The surface this binder covers is a patchwork of helix ends, strand edges and loops. It offers a broad tryptophan ring, several positively charged arginines, a histidine, and stretches of exposed backbone that can take hydrogen bonds. The target is a pyridoxamine 5'-phosphate oxidase family protein from Streptomycetaceae, and the sequence shown may be one domain of it. The binder is a 71-residue helical minibinder.

Target sequence: MNESAAELAELQELIDDSVRRASPSLRASFGLPEQSLSAAQLVQRCAGVFQVVLATVTASGAPRCAPVGALIVGGKLYVPTGAQSHRARNLTERPALSLSLSAEDGFALIVHGTGRIMDASDPEFAAVEEAQFQARGTRVSDWGNGVFIAVEAESLFTYARDPAGNPA

Starting binder: SRRERVKNIMRKEAEHAAELGELKTESQAEALYAEVFSTFIADDPSEPLSPEDAKLAAELRQILLDVYNAQ

Predicted starting complex, target first:
Amino acid sequence: MNESAAELAELQELIDDSVRRASPSLRASFGLPEQSLSAAQLVQRCAGVFQVVLATVTASGAPRCAPVGALIVGGKLYVPTGAQSHRARNLTERPALSLSLSAEDGFALIVHGTGRIMDASDPEFAAVEEAQFQARGTRVSDWGNGVFIAVEAESLFTYARDPAGNPA
Amino acid sequence: SRRERVKNIMRKEAEHAAELGELKTESQAEALYAEVFSTFIADDPSEPLSPEDAKLAAELRQILLDVYNAQ
Repeated sequence: MNESAAELAELQELIDDSVRRASPSLRASFGLPEQSLSAAQLVQRCAGVFQVVLATVTASGAPRCAPVGALIVGGKLYVPTGAQSHRARNLTERPALSLSLSAEDGFALIVHGTGRIMDASDPEFAAVEEAQFQARGTRVSDWGNGVFIAVEAESLFTYARDPAGNPA
Repeated sequence: SRRERVKNIMRKEAEHAAELGELKTESQAEALYAEVFSTFIADDPSEPLSPEDAKLAAELRQILLDVYNAQ
């Protein structure tokens, strides 16, 4: 784990704020707050590139989703993608996104927020690209039209069947 | 070319996953394929694949299978 204490604290505050605002039905189904992971546990559980379903919004307001890779760098989520993909074009015009995963071991993640297209002019790009390379052996810079979606999470919920069994 | 770049990406990512022990099951292989497909070939299922994209998808699947079986 490479996150600073400040980065973990920011992610922890997002998790805590999300739990405070959770609906009664989500609290019941996710066993909140007891079955939520801490920021440090989340970063460890989601090391490398992990697969999520990413949802974006078309011009007609229709949802679109597809499996994509995601990574956590500095306590923030990023999705490598092509600049010409439908998801990148959707986010350029309508930045609303959601993503989720549901793993066989009972871990679940739900994120709602917005996405920003991030390219080599962004100061975070080099660190995110290095994390991508360590996890996957490729770089968006070598993809031709590769970019990242920088996820600006407004809510983030986790669930673990056994929270105590998830190391930090 | 785009075709050759995408084939190379599939191979590198499959080989890297294999080195990390993350390509041991068919489920892991299918997940990696689905991700690469949605990233590079098509992310809107309402659009039909061109013949070129259908051929590329088949080539990516074969590259992944070759790496998977070489373990």

Poses and outcomes alike were computed by a model, not measured in a lab. Each mutant carried one or two changes to the running best and was compared with it. The reader may want to pause after each change and guess the result.

In the starting pose, the binder's first helix lay near the target's Trp143, Arg136 and Thr138. Its second helix ran past Gln51, Pro67 and Gly69, and the loop after it reached His86 and Arg87.

The first mutant was Asp44Ser, in that loop. Asp44 formed a salt bridge with the target's Arg64 and packed against His86. Predicted affinity stayed about level, so the running best was kept. Ser44 made no steady contact with the target, and binder Ser38 lost a hydrogen bond to Arg87. The lost salt bridge probably contributed little to the prediction.

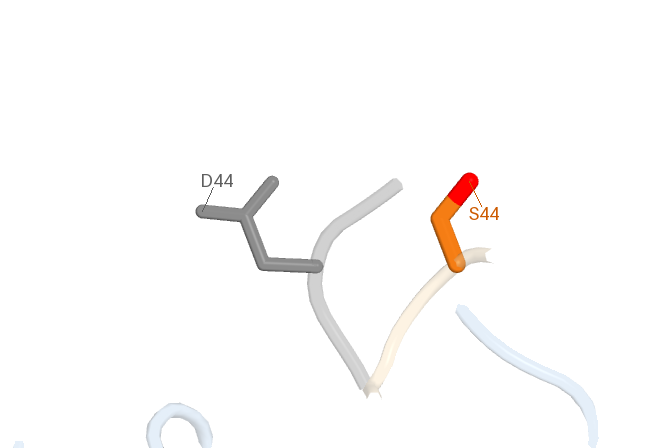
Close-up of Asp44Ser, the old binder laid onto the new pose, with the old side chain gray and the new one orange; target residues are blue in these views, but none is close enough to be drawn here. In every panel, a dashed line is a polar contact in that particular model; the description keeps to bonds found in a majority of the models.

Next came Asp43Lys, one position earlier in the loop. Asp43 packed on the target's Ser85, His86 and Arg87, hydrogen-bonded to the backbone of His86 and Arg87, and formed a salt bridge with Arg87. Predicted affinity fell steeply, and the running best stood. The model could no longer place the binder with confidence. Lysine's positive charge was likely repelled by Arg87, where aspartate's negative charge had been attracted.

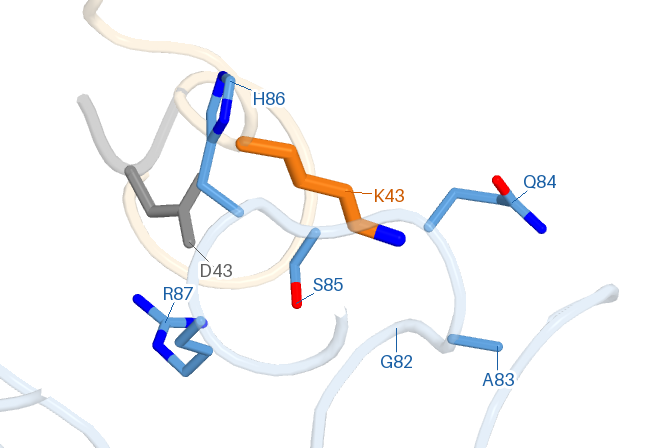
Close-up of Asp43Lys, the variant laid onto the earlier design's pose, with target residues including Ser85, His86 and Arg87.

Arg5Trp changed the first helix. The side chain of Arg5 hydrogen-bonded to the backbone of the target's Trp143, and it also packed on Gly144. With tryptophan there, predicted affinity dropped by a large margin, and the change was discarded. Trp5 packed on Trp143 but lost the hydrogen bond, while binder Lys12 and Glu13 lost their contacts with Thr138. Ring against ring apparently did not make up for the lost polar contacts.

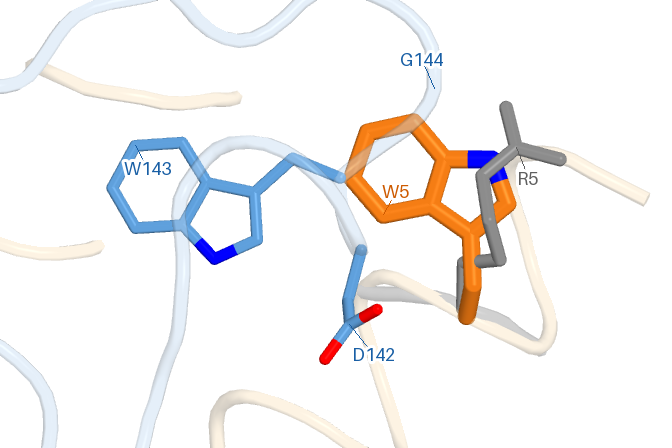
Close-up of Arg5Trp, with target residues Asp142, Trp143 and Gly144.

Ser27Arg/Ala34Arg placed two arginines on the second helix. Ser27 had no steady contact with the target, and Ala34 only grazed Pro67. Predicted affinity rose plainly, and the pair became the new running best. Arg27 now packed on the target's Glu104 and formed a salt bridge with it, whereas Arg34 still only skimmed Pro67. Opposite charges offer a likely reason at position 27, but the two changes were never separated, so neither can claim the gain alone.

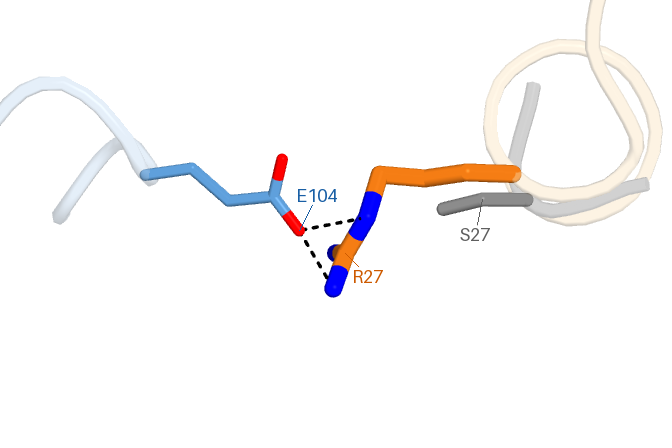
Close-up of Ser27Arg, with target residue Glu104.

Position 43 returned with Asp43Ser. In this running best, Asp43 still packed on Ser85, His86 and Arg87 and hydrogen-bonded to the backbone of His86 and Arg87, though its salt bridge was not seen. There was a plain fall in predicted affinity, and aspartate stayed. Ser43 kept only a faint touch on His86. Serine is shorter and uncharged, which may be why it lost its hold without the severe penalty of lysine.

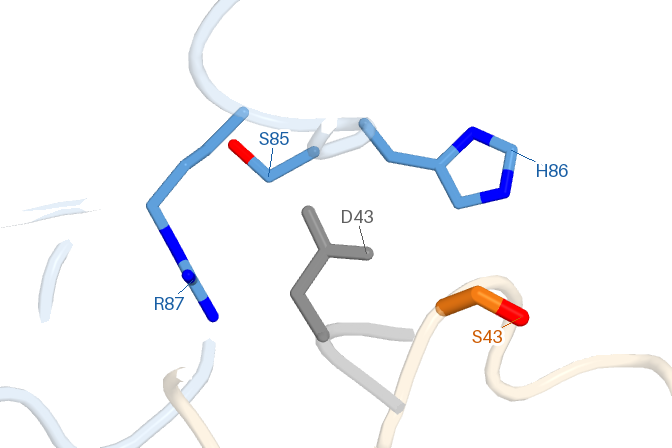
Close-up of Asp43Ser, with target residues Ser85, His86 and Arg87.

Glu35Trp/Phe40Met changed two residues of the second helix. Glu35 packed on the target's Gly69 and formed a salt bridge with Arg136, while Phe40 packed on Trp143. Predicted affinity fell heavily, leaving the running best in place. No reliable pose emerged for this mutant. Tryptophan's bulk and lack of charge may have suited Glu35's site poorly, but the pair does not show how much either change cost.

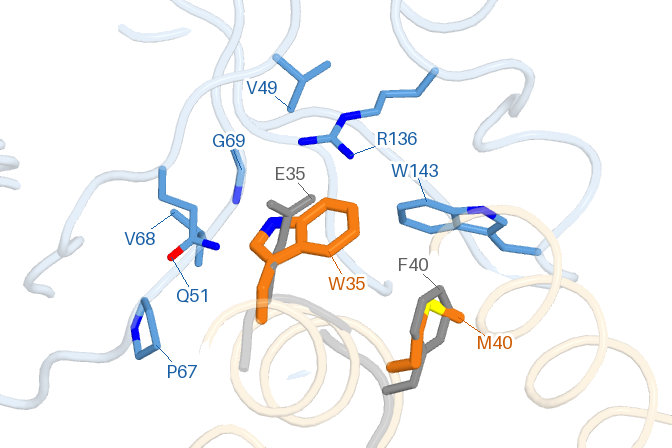
Close-up of Glu35Trp/Phe40Met, with target residues including Gly69, Arg136 and Trp143.

In Ala31Ile/Glu35Thr, the first position had used its own backbone to hydrogen-bond with the target's Gln51, and the second was again the glutamate facing Gly69 and Arg136. The model expected much weaker binding, and the mutant was dropped. Ile31 packed on Gln51 but lost the backbone hydrogen bond, and Thr35 packed on Val68 without the salt bridge. Threonine has no charge to offer Arg136, a plausible part of the loss, but the share due to isoleucine was unclear.

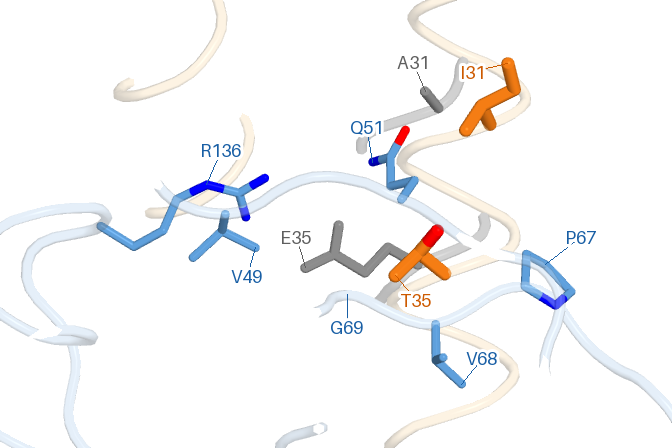
Close-up of Ala31Ile/Glu35Thr, with target residues including Gln51, Val68, Gly69 and Arg136.

Ile9Leu was a small change in the first helix, where Ile9 packed on the target's Trp143. Predicted affinity fell, plainly though not drastically, so isoleucine remained. Leu9 still packed on Trp143 and added Thr138, and binder Glu13 and Asp43 even gained salt bridges with Arg136 and Arg87. Binder Leu32 lost its packing on Arg136, but on balance the contacts do not explain the result.

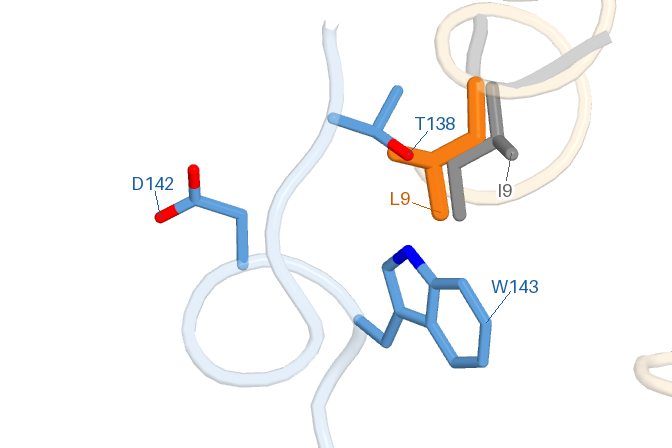
Close-up of Ile9Leu, with target residues Thr138, Asp142 and Trp143.

Phe40His came next, on its own. Phe40 lay against the target's Trp143 from the second helix. Predicted affinity rose plainly, and histidine entered the running best. His40 also packed on Trp143, and the salt bridge between binder Asp43 and Arg87 reappeared. Histidine is aromatic like phenylalanine but more polar, which may have suited this spot better.

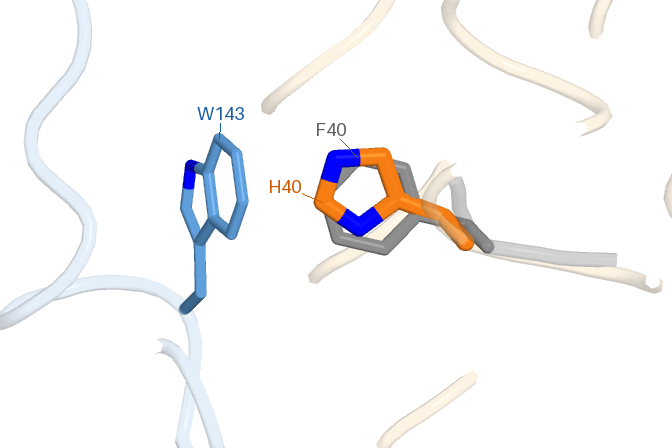
Close-up of Phe40His, with target residue Trp143.

Glu47Gln took the loop's other acid, which hydrogen-bonded to the target's His86. Predicted affinity hardly moved, and the running best did not change. Gln47 merely brushed His86, so the original hydrogen bond was probably of minor weight.

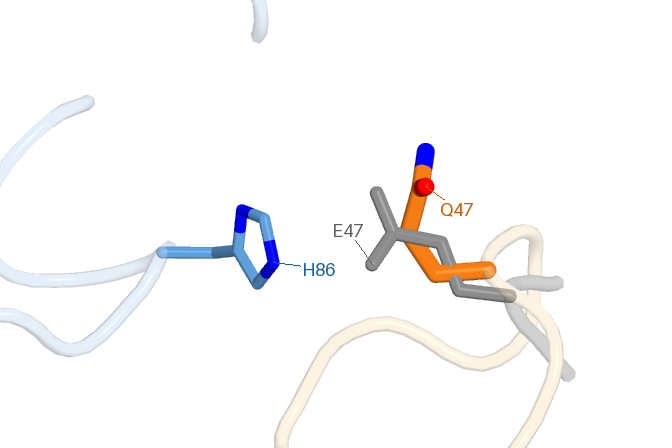
Close-up of Glu47Gln, with target residue His86.

His16Gln lay in the first helix. The side chain of His16 hydrogen-bonded to the backbone of the target's Gln134 and packed on Arg136 and Gly137. The model saw no real difference in predicted affinity, and histidine was retained. Gln16 kept every one of those contacts. Both side chains are polar and can hydrogen-bond, which probably explains the tie.

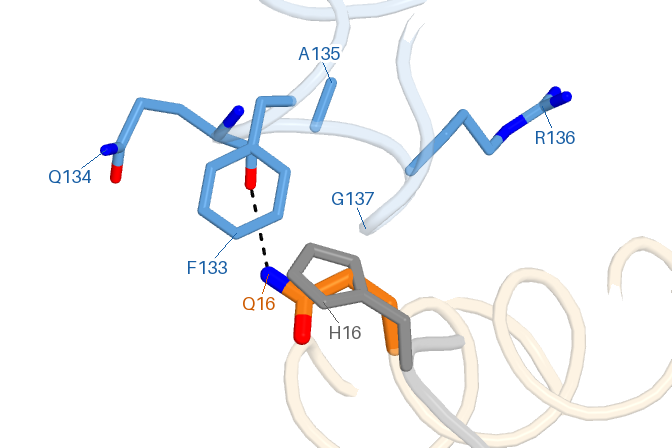
Close-up of His16Gln, with target residues including Gln134, Arg136 and Gly137.

Glu13Gln followed, one helical turn or so away. Glu13 packed on the target's Arg136 and Thr138 and hydrogen-bonded to Thr138; no salt bridge with Arg136 was seen in this running best. Predicted affinity was about even, and glutamate stayed. Gln13 reproduced the same contacts, so the negative charge seemed to matter little in this pose.

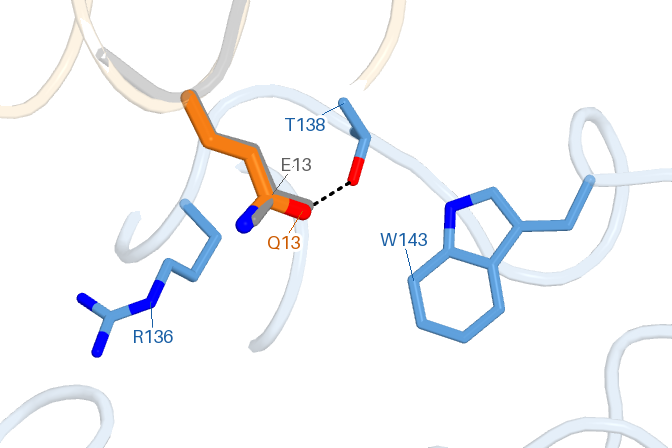
Close-up of Glu13Gln, with target residues Arg136, Thr138 and Trp143.

Glu35Tyr/Thr39Trp put two large aromatic residues on the second helix. Glu35 now hydrogen-bonded to the target's Gln51, packed on Val68 and Gly69, and held its salt bridge with Arg136; Thr39 packed on Trp143. Predicted affinity collapsed, and the running best survived. The binder had no trustworthy placement. Too much bulk is a fair suspicion, but the two changes could not be told apart.

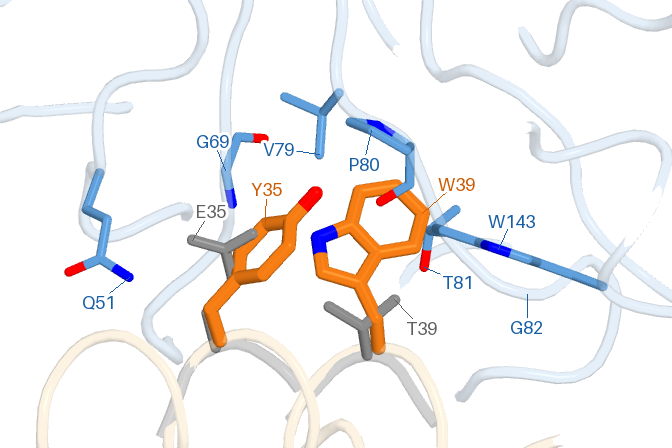
Close-up of Glu35Tyr/Thr39Trp, the variant laid onto the earlier design's pose, with target residues including Gln51, Gly69 and Trp143.

Glu35Thr then appeared alone, replacing the same glutamate with the same set of contacts. Predicted affinity fell plainly, and glutamate was kept. Thr35 packed on Gln51 and Val68, but its hydrogen bond to Gln51 and the salt bridge with Arg136 were gone. Shorter and uncharged, threonine probably could not replace the glutamate's polar contacts, even though binder Glu13 now paired with Arg136.

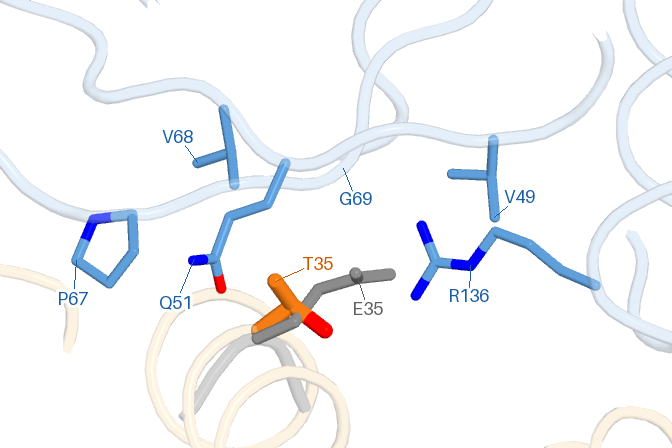
Close-up of Glu35Thr, with target residues including Gln51, Val68, Gly69 and Arg136.

Arg5Trp/Leu32Gln joined a change seen before to a new one. Arg5 hydrogen-bonded to the backbone of the target's Trp143, and Leu32 packed on Arg136. Predicted affinity fell sharply, and neither change was carried forward. Trp5 packed on Trp143 without the hydrogen bond, and Gln32 had only a marginal touch on Arg136. Arg5Trp alone had already been very costly in the starting design, so the effect of Leu32Gln remained unknown.

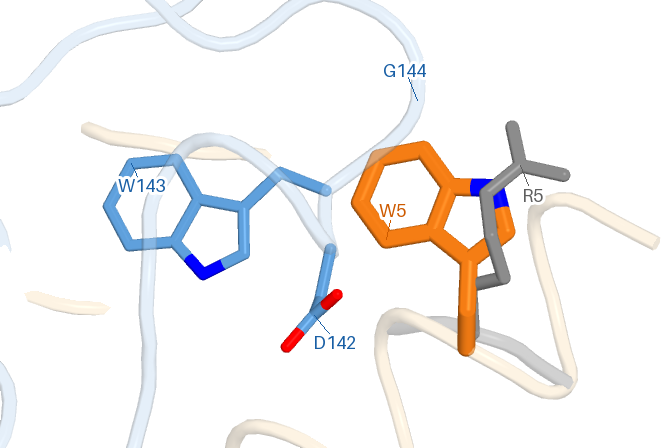
Close-up of Arg5Trp/Leu32Gln, with target residues Asp142, Trp143 and Gly144.

Asp43Ser was also repeated, now against the improved running best. Here Asp43 packed on Ser85, His86 and Arg87, hydrogen-bonded to both His86 and the backbone of His86 and Arg87, and had its salt bridge with Arg87. Predicted affinity again fell plainly, and aspartate held its place. Ser43 packed on Ser85 and hydrogen-bonded to the backbone of His86, but all contact with Arg87 was lost, as might be expected without the charge.

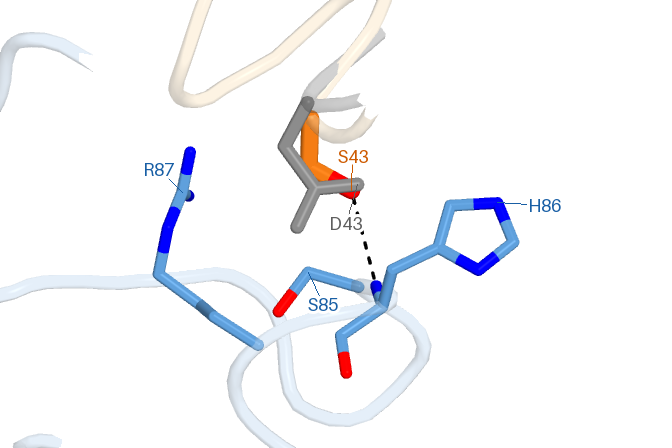
Close-up of Asp43Ser in the later background, with target residues Ser85, His86 and Arg87.

Leu32Phe changed the second helix where Leu32 packed on the target's Arg136. Predicted affinity rose plainly, and phenylalanine joined the running best. Phe32 packed on Arg136 too, and binder Glu13 regained its salt bridge with that arginine. The larger, flat aromatic ring may have offered Arg136 a better surface.

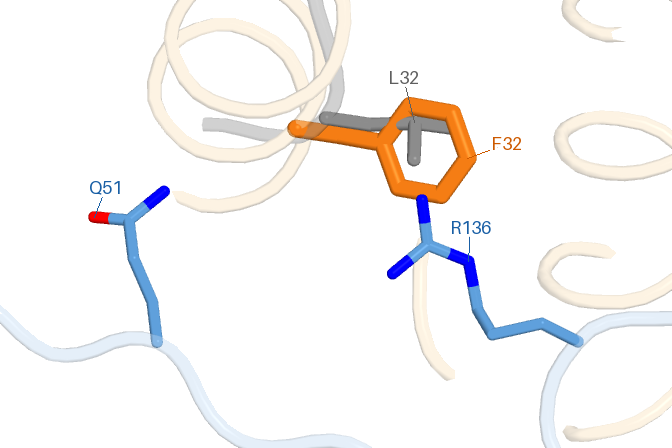
Close-up of Leu32Phe, with target residues Gln51 and Arg136.

Glu13Phe returned to the first helix. Glu13 packed on the target's Arg136 and Thr138, formed a salt bridge with Arg136, and hydrogen-bonded to Thr138. Predicted affinity fell by a wide margin, and the running best was unchanged. Phe13 packed on Arg136, Thr138 and Trp143, but both polar contacts vanished, and binder Lys12 came away from Thr138. Glutamine had been tolerated here, so the loss of polarity, or the added bulk, was the likelier problem than the loss of charge.

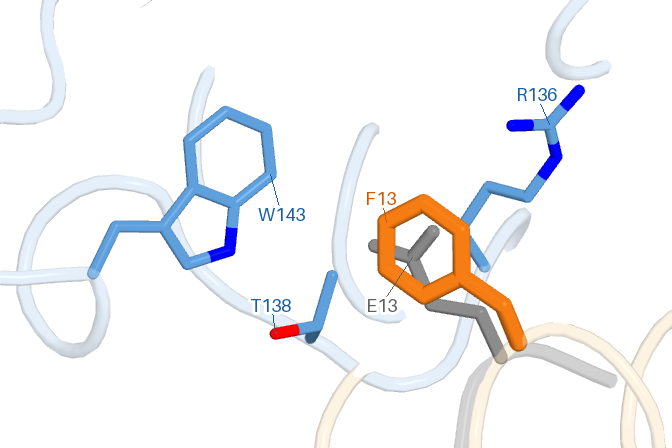
Close-up of Glu13Phe, with target residues Arg136, Thr138 and Trp143.

The overall best was therefore the running best after Leu32Phe. It combined Ser27Arg, Ala34Arg, Phe40His and Leu32Phe, and its predicted affinity was far above that of the starting design.

Final binder: SRRERVKNIMRKEAEHAAELGELKTERQAEAFYREVFSTHIADDPSEPLSPEDAKLAAELRQILLDVYNAQ

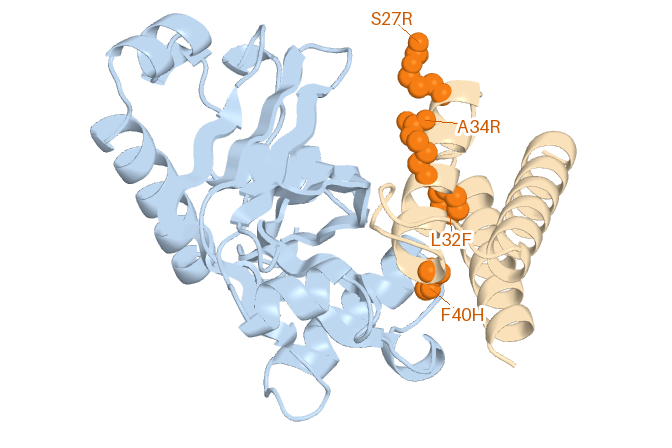
The whole final complex, with the target pale blue, the binder pale orange, and the side chains that differ from the start shown as orange spheres.

What, then, did this target want from a binder? The predictions favored an acid at position 43, facing Arg87 and His86: serine cost affinity twice, and lysine cost more. They favored glutamate at 35, near Gln51 and Arg136; threonine alone was worse, and large aromatics failed, though only in pairs. At 5, they favored an arginine reaching the backbone of Trp143 over a tryptophan stacked on its ring.

Aromatic side chains did help in two places: phenylalanine at 32 against Arg136, and histidine at 40 against Trp143. At 9, isoleucine was preferred to leucine for reasons the contacts left open. Position 13 called for a polar side chain, glutamate or glutamine, and 16 accepted histidine or glutamine. Arginine at 27 gained a partner in Glu104, though its benefit was never separated from that of Arg34. Positions 44 and 47 tolerated the loss of their contacts.

The predictions warned against positive charge beside Arg87 and against trading polar contacts for bulk at 5 and 13. More contacts did not always mean higher predicted affinity, and whether any of these designs binds remained unknown.